The target is a helix-turn-helix transcriptional regulator from Elizabethkingia, possibly a single domain of the full protein, and the binder is a 121-residue nanobody (VHH).

Target sequence: MSIKDRYISLRDEKGVTNYVVSDNTGIQSSSLGRLEKGQVKHPSEKTIAALAKFFDVNEDWLRTGNGEKRDDMKKSDLYKIVYAATMDALRDFNKDRIKDKTK

Starting binder sequence: EVQLVESGGGVVQPGGSLRLSCAASGFTISLYALYWYRQAAGIERELIARIFVLGDTNYVDSVKGRFTISRDNSENTMYLQMNSLRAEDTGLYYCAKLKDGPKGDPGDFIWGQGTLVTVSS

The two are predicted to dock like this:
């Protein structure tokens, strides 16, 4: 699996275009176009770092395909955010029922 | 749900300073570019500052050297430090994030509510 295939898979996974990637990373859209066409075998270290940060993946995996794509701890942080939002919704539901009784 | 909430606006004298905050929820700010826009009365919103995912920054000439964009990833908050404020800096200040969608649609940004900055002599 080449770096162009890893880039395309990440872009498709996130559901974004090269223009969205360019606006978040500062990488020129034309450079991303060359990357997806396989015309860039060894992108600069800055390009690798920016793409890895935006897609939330390990740089070594993006560069080489080796190692873990993502650390499991980032999934855990997402679950914490979802849990907090769920608990807030349950509290609001209970407040609305109590509020209706007092009105 | 993705939300941005600006704060820190107020009334200051020319030459004064303010620090604006943009508290984010529903997404991790370190994974996205973030933007500051401002809008003076009777004109369109203008981009004034942008911070990319690796921390590189971009400013319009009118604020370069006076304003500094930064972020605190642990607090999920972006900042705009505004120094040497001028009357023309008066306006409503917004933070923004690009939606995960196609570029080029004016509805492609998620905006905060805005915070008012008034620079009066």
């Amino acid at each position: 699996m080449s770096i162009k295939d890893r880039y395309i898979s990440l872009r498709d996974e996130k559901g974004v275009t090269n223009y969205v990637v360019s606006d978040n990373t500062g990488i020129q859209s034309s450079s991303l176009g060359r990357l997806e066409k396989g015309q860039v075998k060894h992108p600069s270290e800055k390009t690798i770092a920016a793409l890895a940060k935006f897609f939330d993946v390990n740089e070594d995996w993006l560069r080489t395909g080796n190692g873990e794509k993502r650390d499991d701890m980032k999934k855990s942080d997402l679950y914490k955010i979802v849990y907090a939002a769920t608990m807030d919704a349950l509290r609001d539901f209970n407040k609305d029922r109590i509020k209706d009784k007092t009105k | 749900e993705v939300q941005l909430v600006e704060s820190g606006g107020g009334v200051v004298q020319p030459g004064g300073s303010l620090r604006l905050s943009c508290a984010a929820s529903g997404f991790t700010i370190s994974l996205y570019a973030l933007y500051w826009y401002r809008q003076a009365a009777g004109i369109e919103r203008e981009l004034i500052a942008r911070i990319f995912v690796l921390g590189d920054t971009n400013y319009v000439d009118s604020v370069k050297g006076r304003f500094t964009i930064s972020r605190d990833n642990s607090e999920n908050t972006m900042y705009l430090q505004m120094n040497s404020l001028r009357a023309e800096d008066t306006g409503l200040y917004y933070c923004a994030k690009l939606k995960d969608g196609p570029k080029g649609d004016p509805g492609d940004f998620i905006w905060g509510q805005g915070t008012l900055v008034t620079v009066s002599s």

The site comprises two largely helical stretches of the target, Lys14 to Gly26 and Lys46 to Asp56. Numbering is sequential along each chain and follows no antibody scheme. In the starting design, binder Ala33 and Val53 hydrogen-bond through their backbones to target Asn24, binder Tyr32 hydrogen-bonds to target Lys14, and binder Asp56 forms a salt bridge with target Lys46.

Binding has not been measured; all structures and outcomes described here are computed predictions. Each mutant is made from, and compared with, the best design so far, termed the parent.

With R50N and F52D in CDR2 and P102R in CDR3, the binder is predicted to bind far less readily. In the parent, Phe52 rests against target Thr25 and Gly26, while Arg50 and Pro102 graze target Asp23 and Thr17, respectively. The mutant cannot be placed reliably. Replacing an aromatic ring with a carboxylate near Asp23 may be costly, but the three effects cannot be separated.

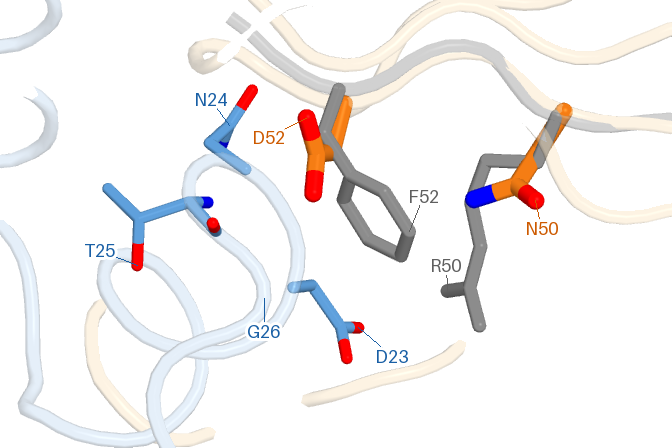
F52D and R50N on the parent's pose, with old side chains gray, new ones orange, and target Asp23, Asn24, Thr25 and Gly26 blue. Here and below, any dashes link polar atoms that lie close in one sampled model; a bond that most other predictions lack is treated as absent in the text.

G101W, in CDR3, is expected to leave the binder binding less tightly. Gly101 makes no lasting target contact, and the mutant has no well-defined binding mode, so contacts offer no explanation. The loop may need the flexibility or small size of glycine.

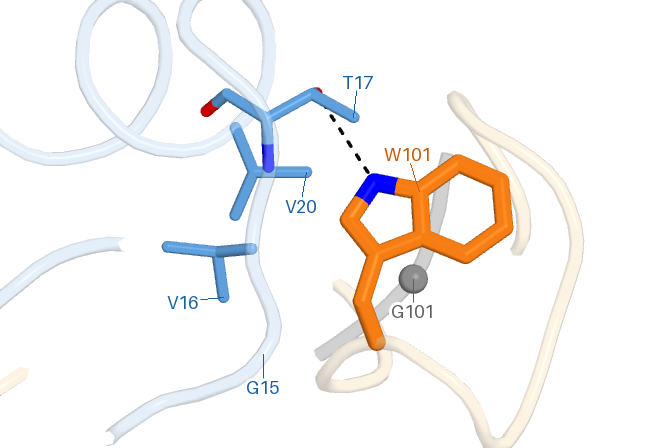
G101W with target Gly15, Val16, Thr17 and Val20.

For the K103L mutant, predicted affinity falls. Lys103, also in CDR3, only brushes target Thr17, and the leucine complex is uncertain. A mostly exposed loop position may be better served by a charged side chain than by a hydrophobic one.

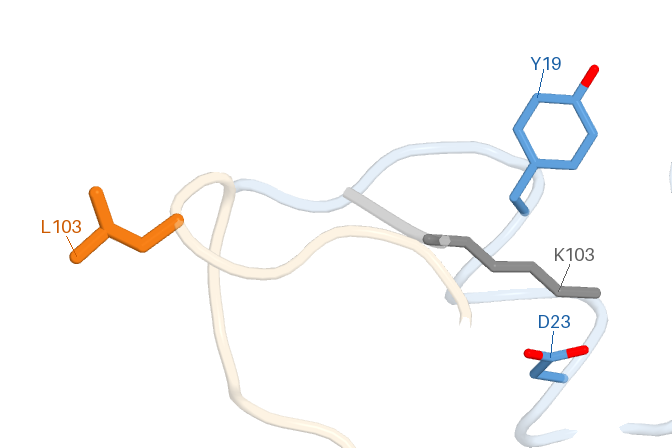
K103L on the parent's pose, with target Tyr19 and Asp23.

The modelled interaction of the mutant combining L31N, F52Y and D105G gains strength over the parent. In CDR1, Leu31 lies against target Asp56, whereas Asn31 hydrogen-bonds to the backbone of target Lys53, a plausible use for an amide at this polar edge. Tyr52 preserves the ring packing on target Thr25 and Gly26, and Gly105 lightly touches target Tyr19 where Asp105 has no stable contact. Elsewhere, binder Tyr35 gains a hydrogen bond to target Asp23, and binder Leu54 loses contact with Lys53. No single substitution can be credited, and all three are carried forward.

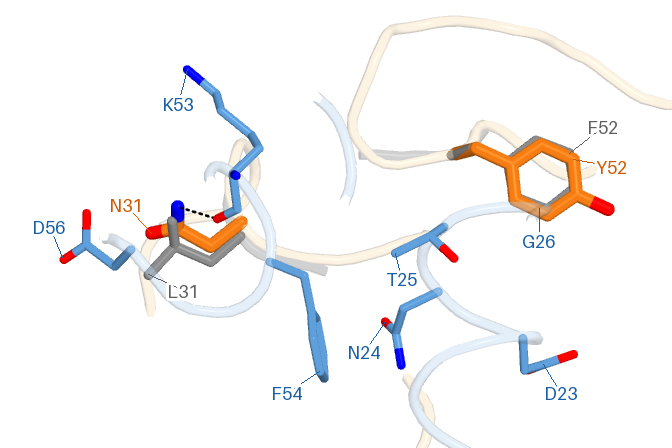
F52Y and L31N with target Asp23 to Gly26, Lys53, Phe54 and Asp56.

Carrying A33Y in CDR1, the binder is predicted to engage the target much less readily. Ala33 sits against target Asn24 and bonds to it through the backbone; with tyrosine, no dependable complex emerges. So close an approach probably leaves no room for a ring.

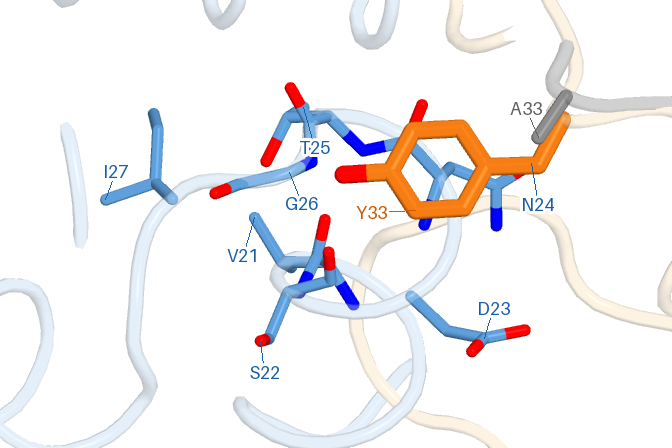
A33Y on the parent's pose, with target Val21 to Ile27.

S30Y, in CDR1, leaves the binder less tightly bound in the prediction. Ser30 scarcely reaches target Lys53, whereas Tyr30 packs against it, and binder Leu54 regains its contact with that lysine. The added contacts do not explain the loss, and show that more packing need not mean a better design.

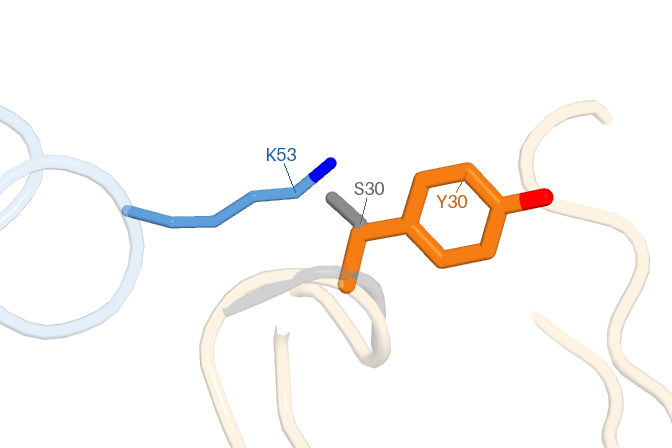
S30Y with target Lys53.

For N31K, computed affinity drops below that of the parent. The hydrogen bond from Asn31 to the backbone of target Lys53 gives way to packing and a salt bridge between Lys31 and target Asp56. An exposed ion pair, competing with water and restraining a long side chain, may be worth less than the bond it replaces.

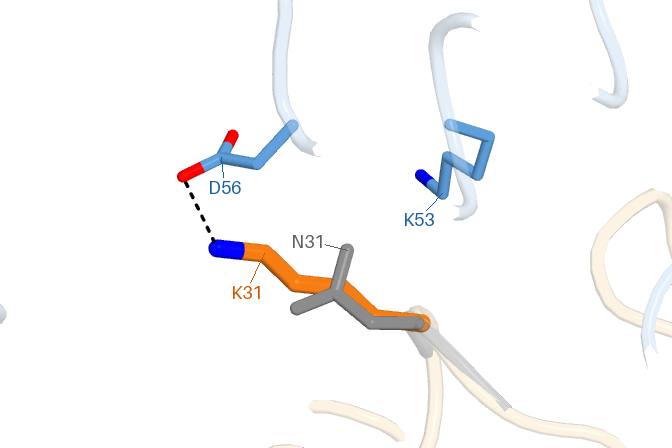
N31K with target Lys53 and Asp56, the parent overlaid on the mutant's pose.

With L54S, G105M and P106Y together, the modelled interaction loses a great deal of strength. Leu54 in CDR2 covers target Ala49 and Ala50, while Ser54 merely grazes target Lys53. In CDR3, Met105 now packs against target Tyr19, but Tyr106 gives up the contact that Pro106 makes with that ring. Target Asp23 also loses its hydrogen bond from binder Tyr35 and a salt bridge with binder Arg50. Uncovering the alanines and releasing Asp23 could both contribute.

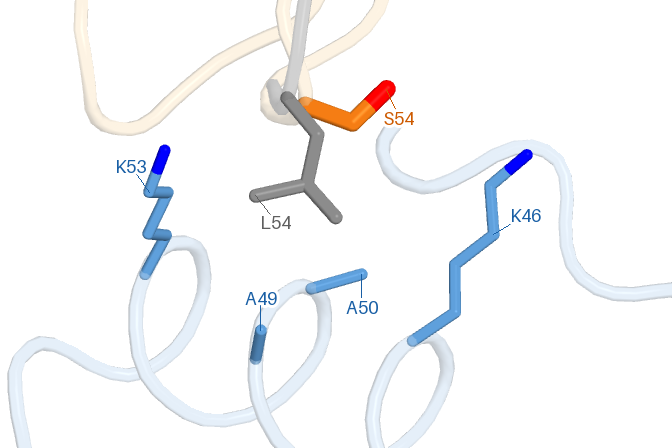
L54S with target Lys46, Ala49, Ala50 and Lys53.

Given L54F, L98I and P106M, the binder is expected to bind far less readily. The parent's Leu54, Leu98 and Pro106 contact the target's alanine pair, Val20 and Asp23, and Tyr19, respectively; the mutant has no trustworthy pose. All three replacements are hydrophobic, which suggests that shape matters at one or more of these positions.

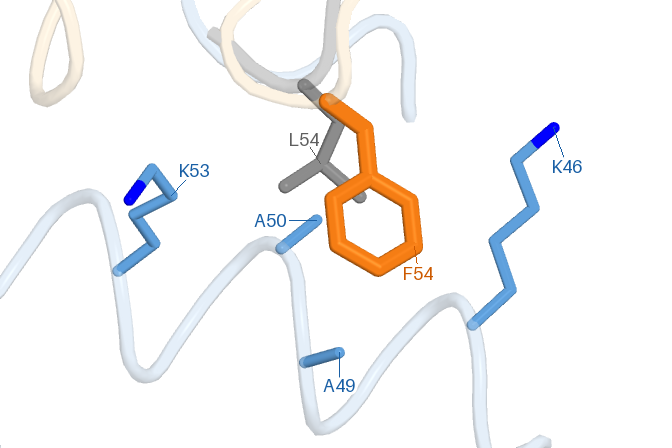
L54F with target Lys46, Ala49, Ala50 and Lys53.

N31Y is predicted to loosen binding. Tyr31 lies against target Lys53 and Asp56 but lacks the hydrogen bond made by Asn31, and the bond from binder Tyr35 to target Asp23 also disappears. Both lysine and tyrosine thus forfeit the link to the Lys53 backbone, consistent with a preference for a short amide here.

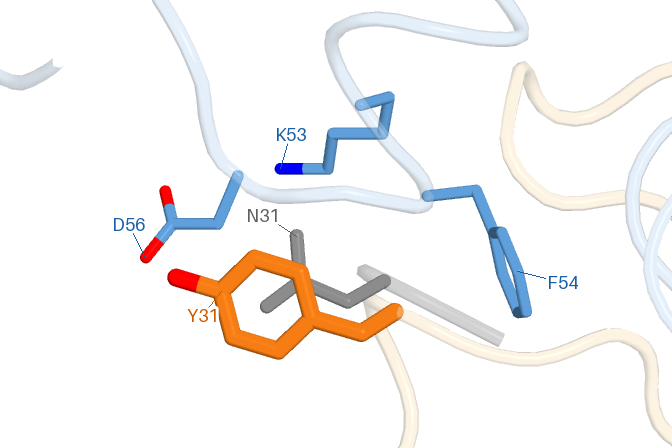
N31Y with target Lys53, Phe54 and Asp56.

For the G55D mutant, predicted affinity rises. Neither glycine nor aspartate at this CDR2 position makes a persistent target contact, and the one gain, binder Leu98 against target Tyr19, lies in another loop. The effect is presumably indirect, perhaps through the conformation of the CDR2 turn or long-range attraction to target lysines. G55D is carried forward.

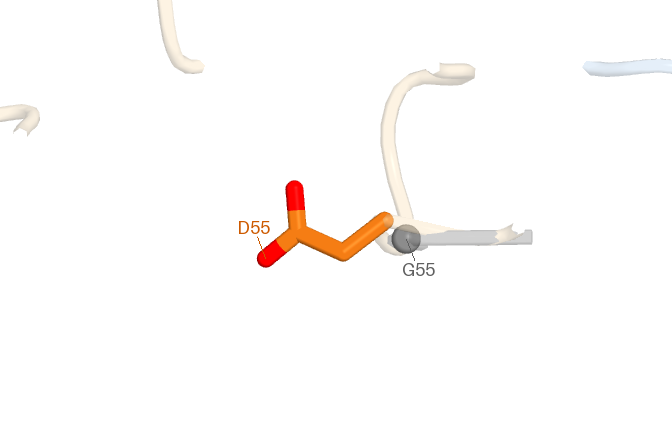
G55D, with no target residue close enough to be drawn.

The computed interaction of the mutant bearing Y52D, L54F and G105R is far weaker than the parent's. In the parent, Tyr52 covers target Thr25 and Gly26, Leu54 meets target Ala49, Ala50 and here also Lys53, and Gly105 skims target Tyr19. The mutant's placement is unresolved. Aspartate at binder position 52 and phenylalanine at 54 have each now accompanied two large losses, though always alongside other substitutions.

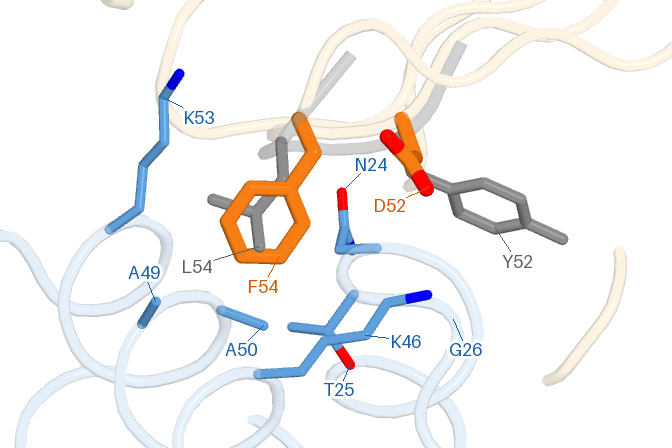
L54F and Y52D with target Asn24 to Gly26, Lys46, Ala49, Ala50 and Lys53.

With V53H in CDR2, the binder is modelled as binding much less readily. Val53 makes a main-chain hydrogen bond with target Asn24 and nestles among Asn24, Thr25, Ala50, Lys53 and Phe54, bridging both stretches of the site. Histidine yields no reliable complex, probably because it is too large and polar for this recess.

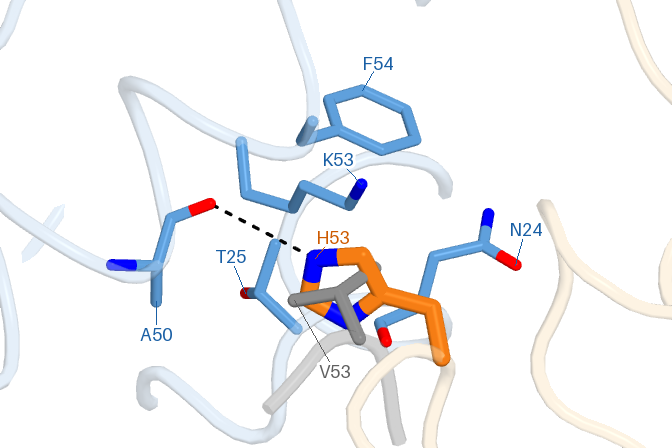
V53H with target Asn24, Thr25, Ala50, Lys53 and Phe54.

L98P, in CDR3, is expected to leave the binder binding more tightly. Leu98 contacts target Tyr19, Val20 and Asp23, whereas Pro98 settles against Asp23 and Asn24. Binder Tyr52 gains packing on Asp23, although binder Tyr35 loses its earlier hydrogen bond to that residue. The compact proline ring may stiffen the base of the loop and fit the centre of the site more closely. L98P joins the parent.

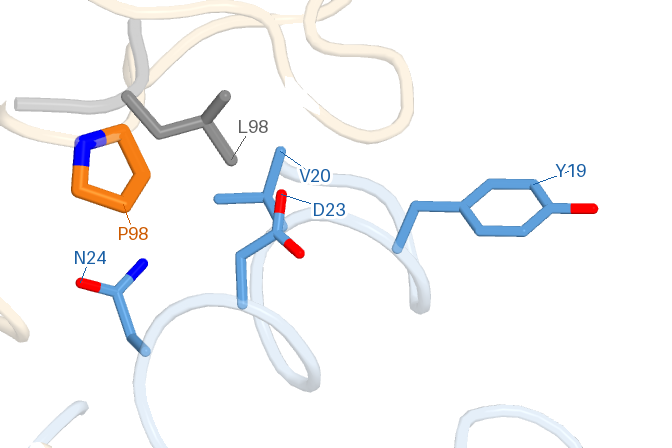
L98P with target Tyr19, Val20, Asp23 and Asn24.

For A33R, computed affinity falls sharply. The close contact and backbone hydrogen bond between Ala33 and target Asn24 give way to an ill-defined complex. Arginine could in principle pair with nearby target Asp23, but, as with tyrosine, its bulk is the likely obstacle.

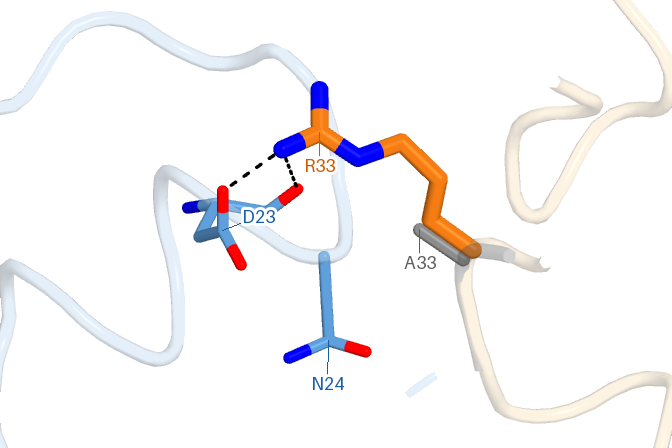
A33R with target Asp23 and Asn24.

The modelled interaction of the D100L mutant loses strength against the parent. Asp100 in CDR3 lies against target Lys14, while Leu100 contacts target Val16 and Phe54 instead. The new hydrophobic packing may not repay the removal of a negative charge beside the lysine, although no salt bridge is evident there.

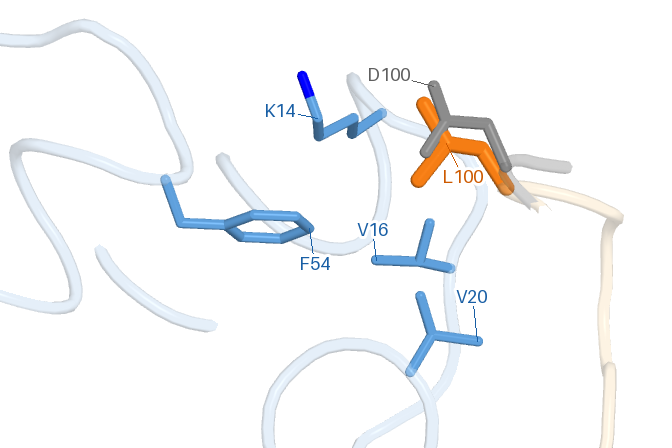
D100L with target Lys14, Val16, Val20 and Phe54, the parent overlaid on the mutant's pose.

With K99Q in CDR3, the binder is predicted to bind about as before. Lysine and glutamine both make only glancing contact with target Val20, so the charge appears to matter little. The parent is retained.

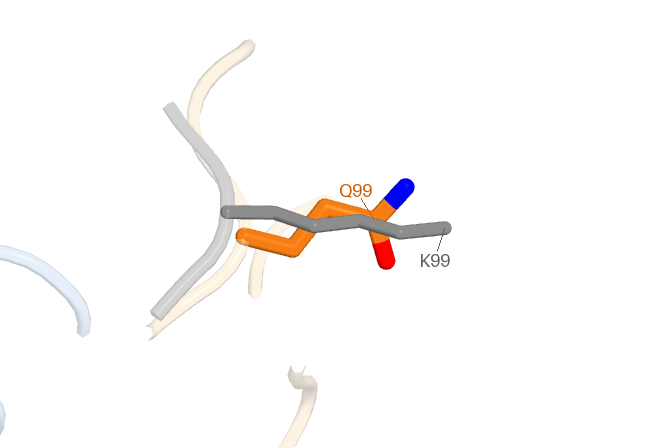
K99Q, with no target residue close enough to be drawn.

The best design overall carries L31N, F52Y, G55D, L98P and D105G, and its predicted binding is far better than that of the starting design.

Final binder sequence: EVQLVESGGGVVQPGGSLRLSCAASGFTISNYALYWYRQAAGIERELIARIYVLDDTNYVDSVKGRFTISRDNSENTMYLQMNSLRAEDTGLYYCAKPKDGPKGGPGDFIWGQGTLVTVSS

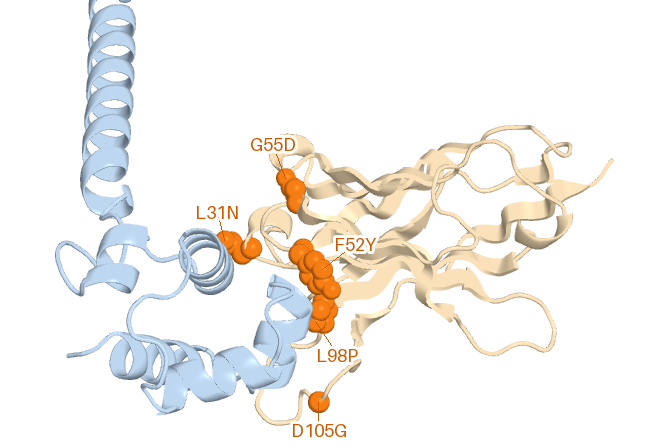
The final complex, with the target pale blue, the binder pale orange and side chains that differ from the start as orange spheres.

The predictions favor a binder centred on target Asp23 and Asn24. In the confidently modelled final interface, binder Ala33 and Val53 hold Asn24 through backbone hydrogen bonds, and these positions appear to need a very small side chain and a compact hydrophobic one, respectively. Proline is preferred to leucine at binder position 98, against both central residues, and an aromatic ring at 52 covers target Asp23, Thr25 and Gly26. Binder Tyr35 bonds to the backbone of Asp23, and the backbones of binder Gly107 and Gly104 bond to target Asp23 and Thr17, respectively.

Around this centre, the favored binder has a short amide at 31 for the backbone of target Lys53, tyrosine at 32 against target Lys14 and Phe54, leucine at 54 over target Ala49 and Ala50, and proline at 106 on target Tyr19. Binder aspartates at 56 and 100 face target Lys46 and Lys14, and another at 55 helps without direct contact. The predictions disfavor larger side chains at binder positions 30, 31, 33, 53 and 101, and leucine in place of the charged residues at 100 and 103. Less certainly, because they occur only in combinations, they also argue against aspartate at 52 and against replacing Leu54 or Pro106.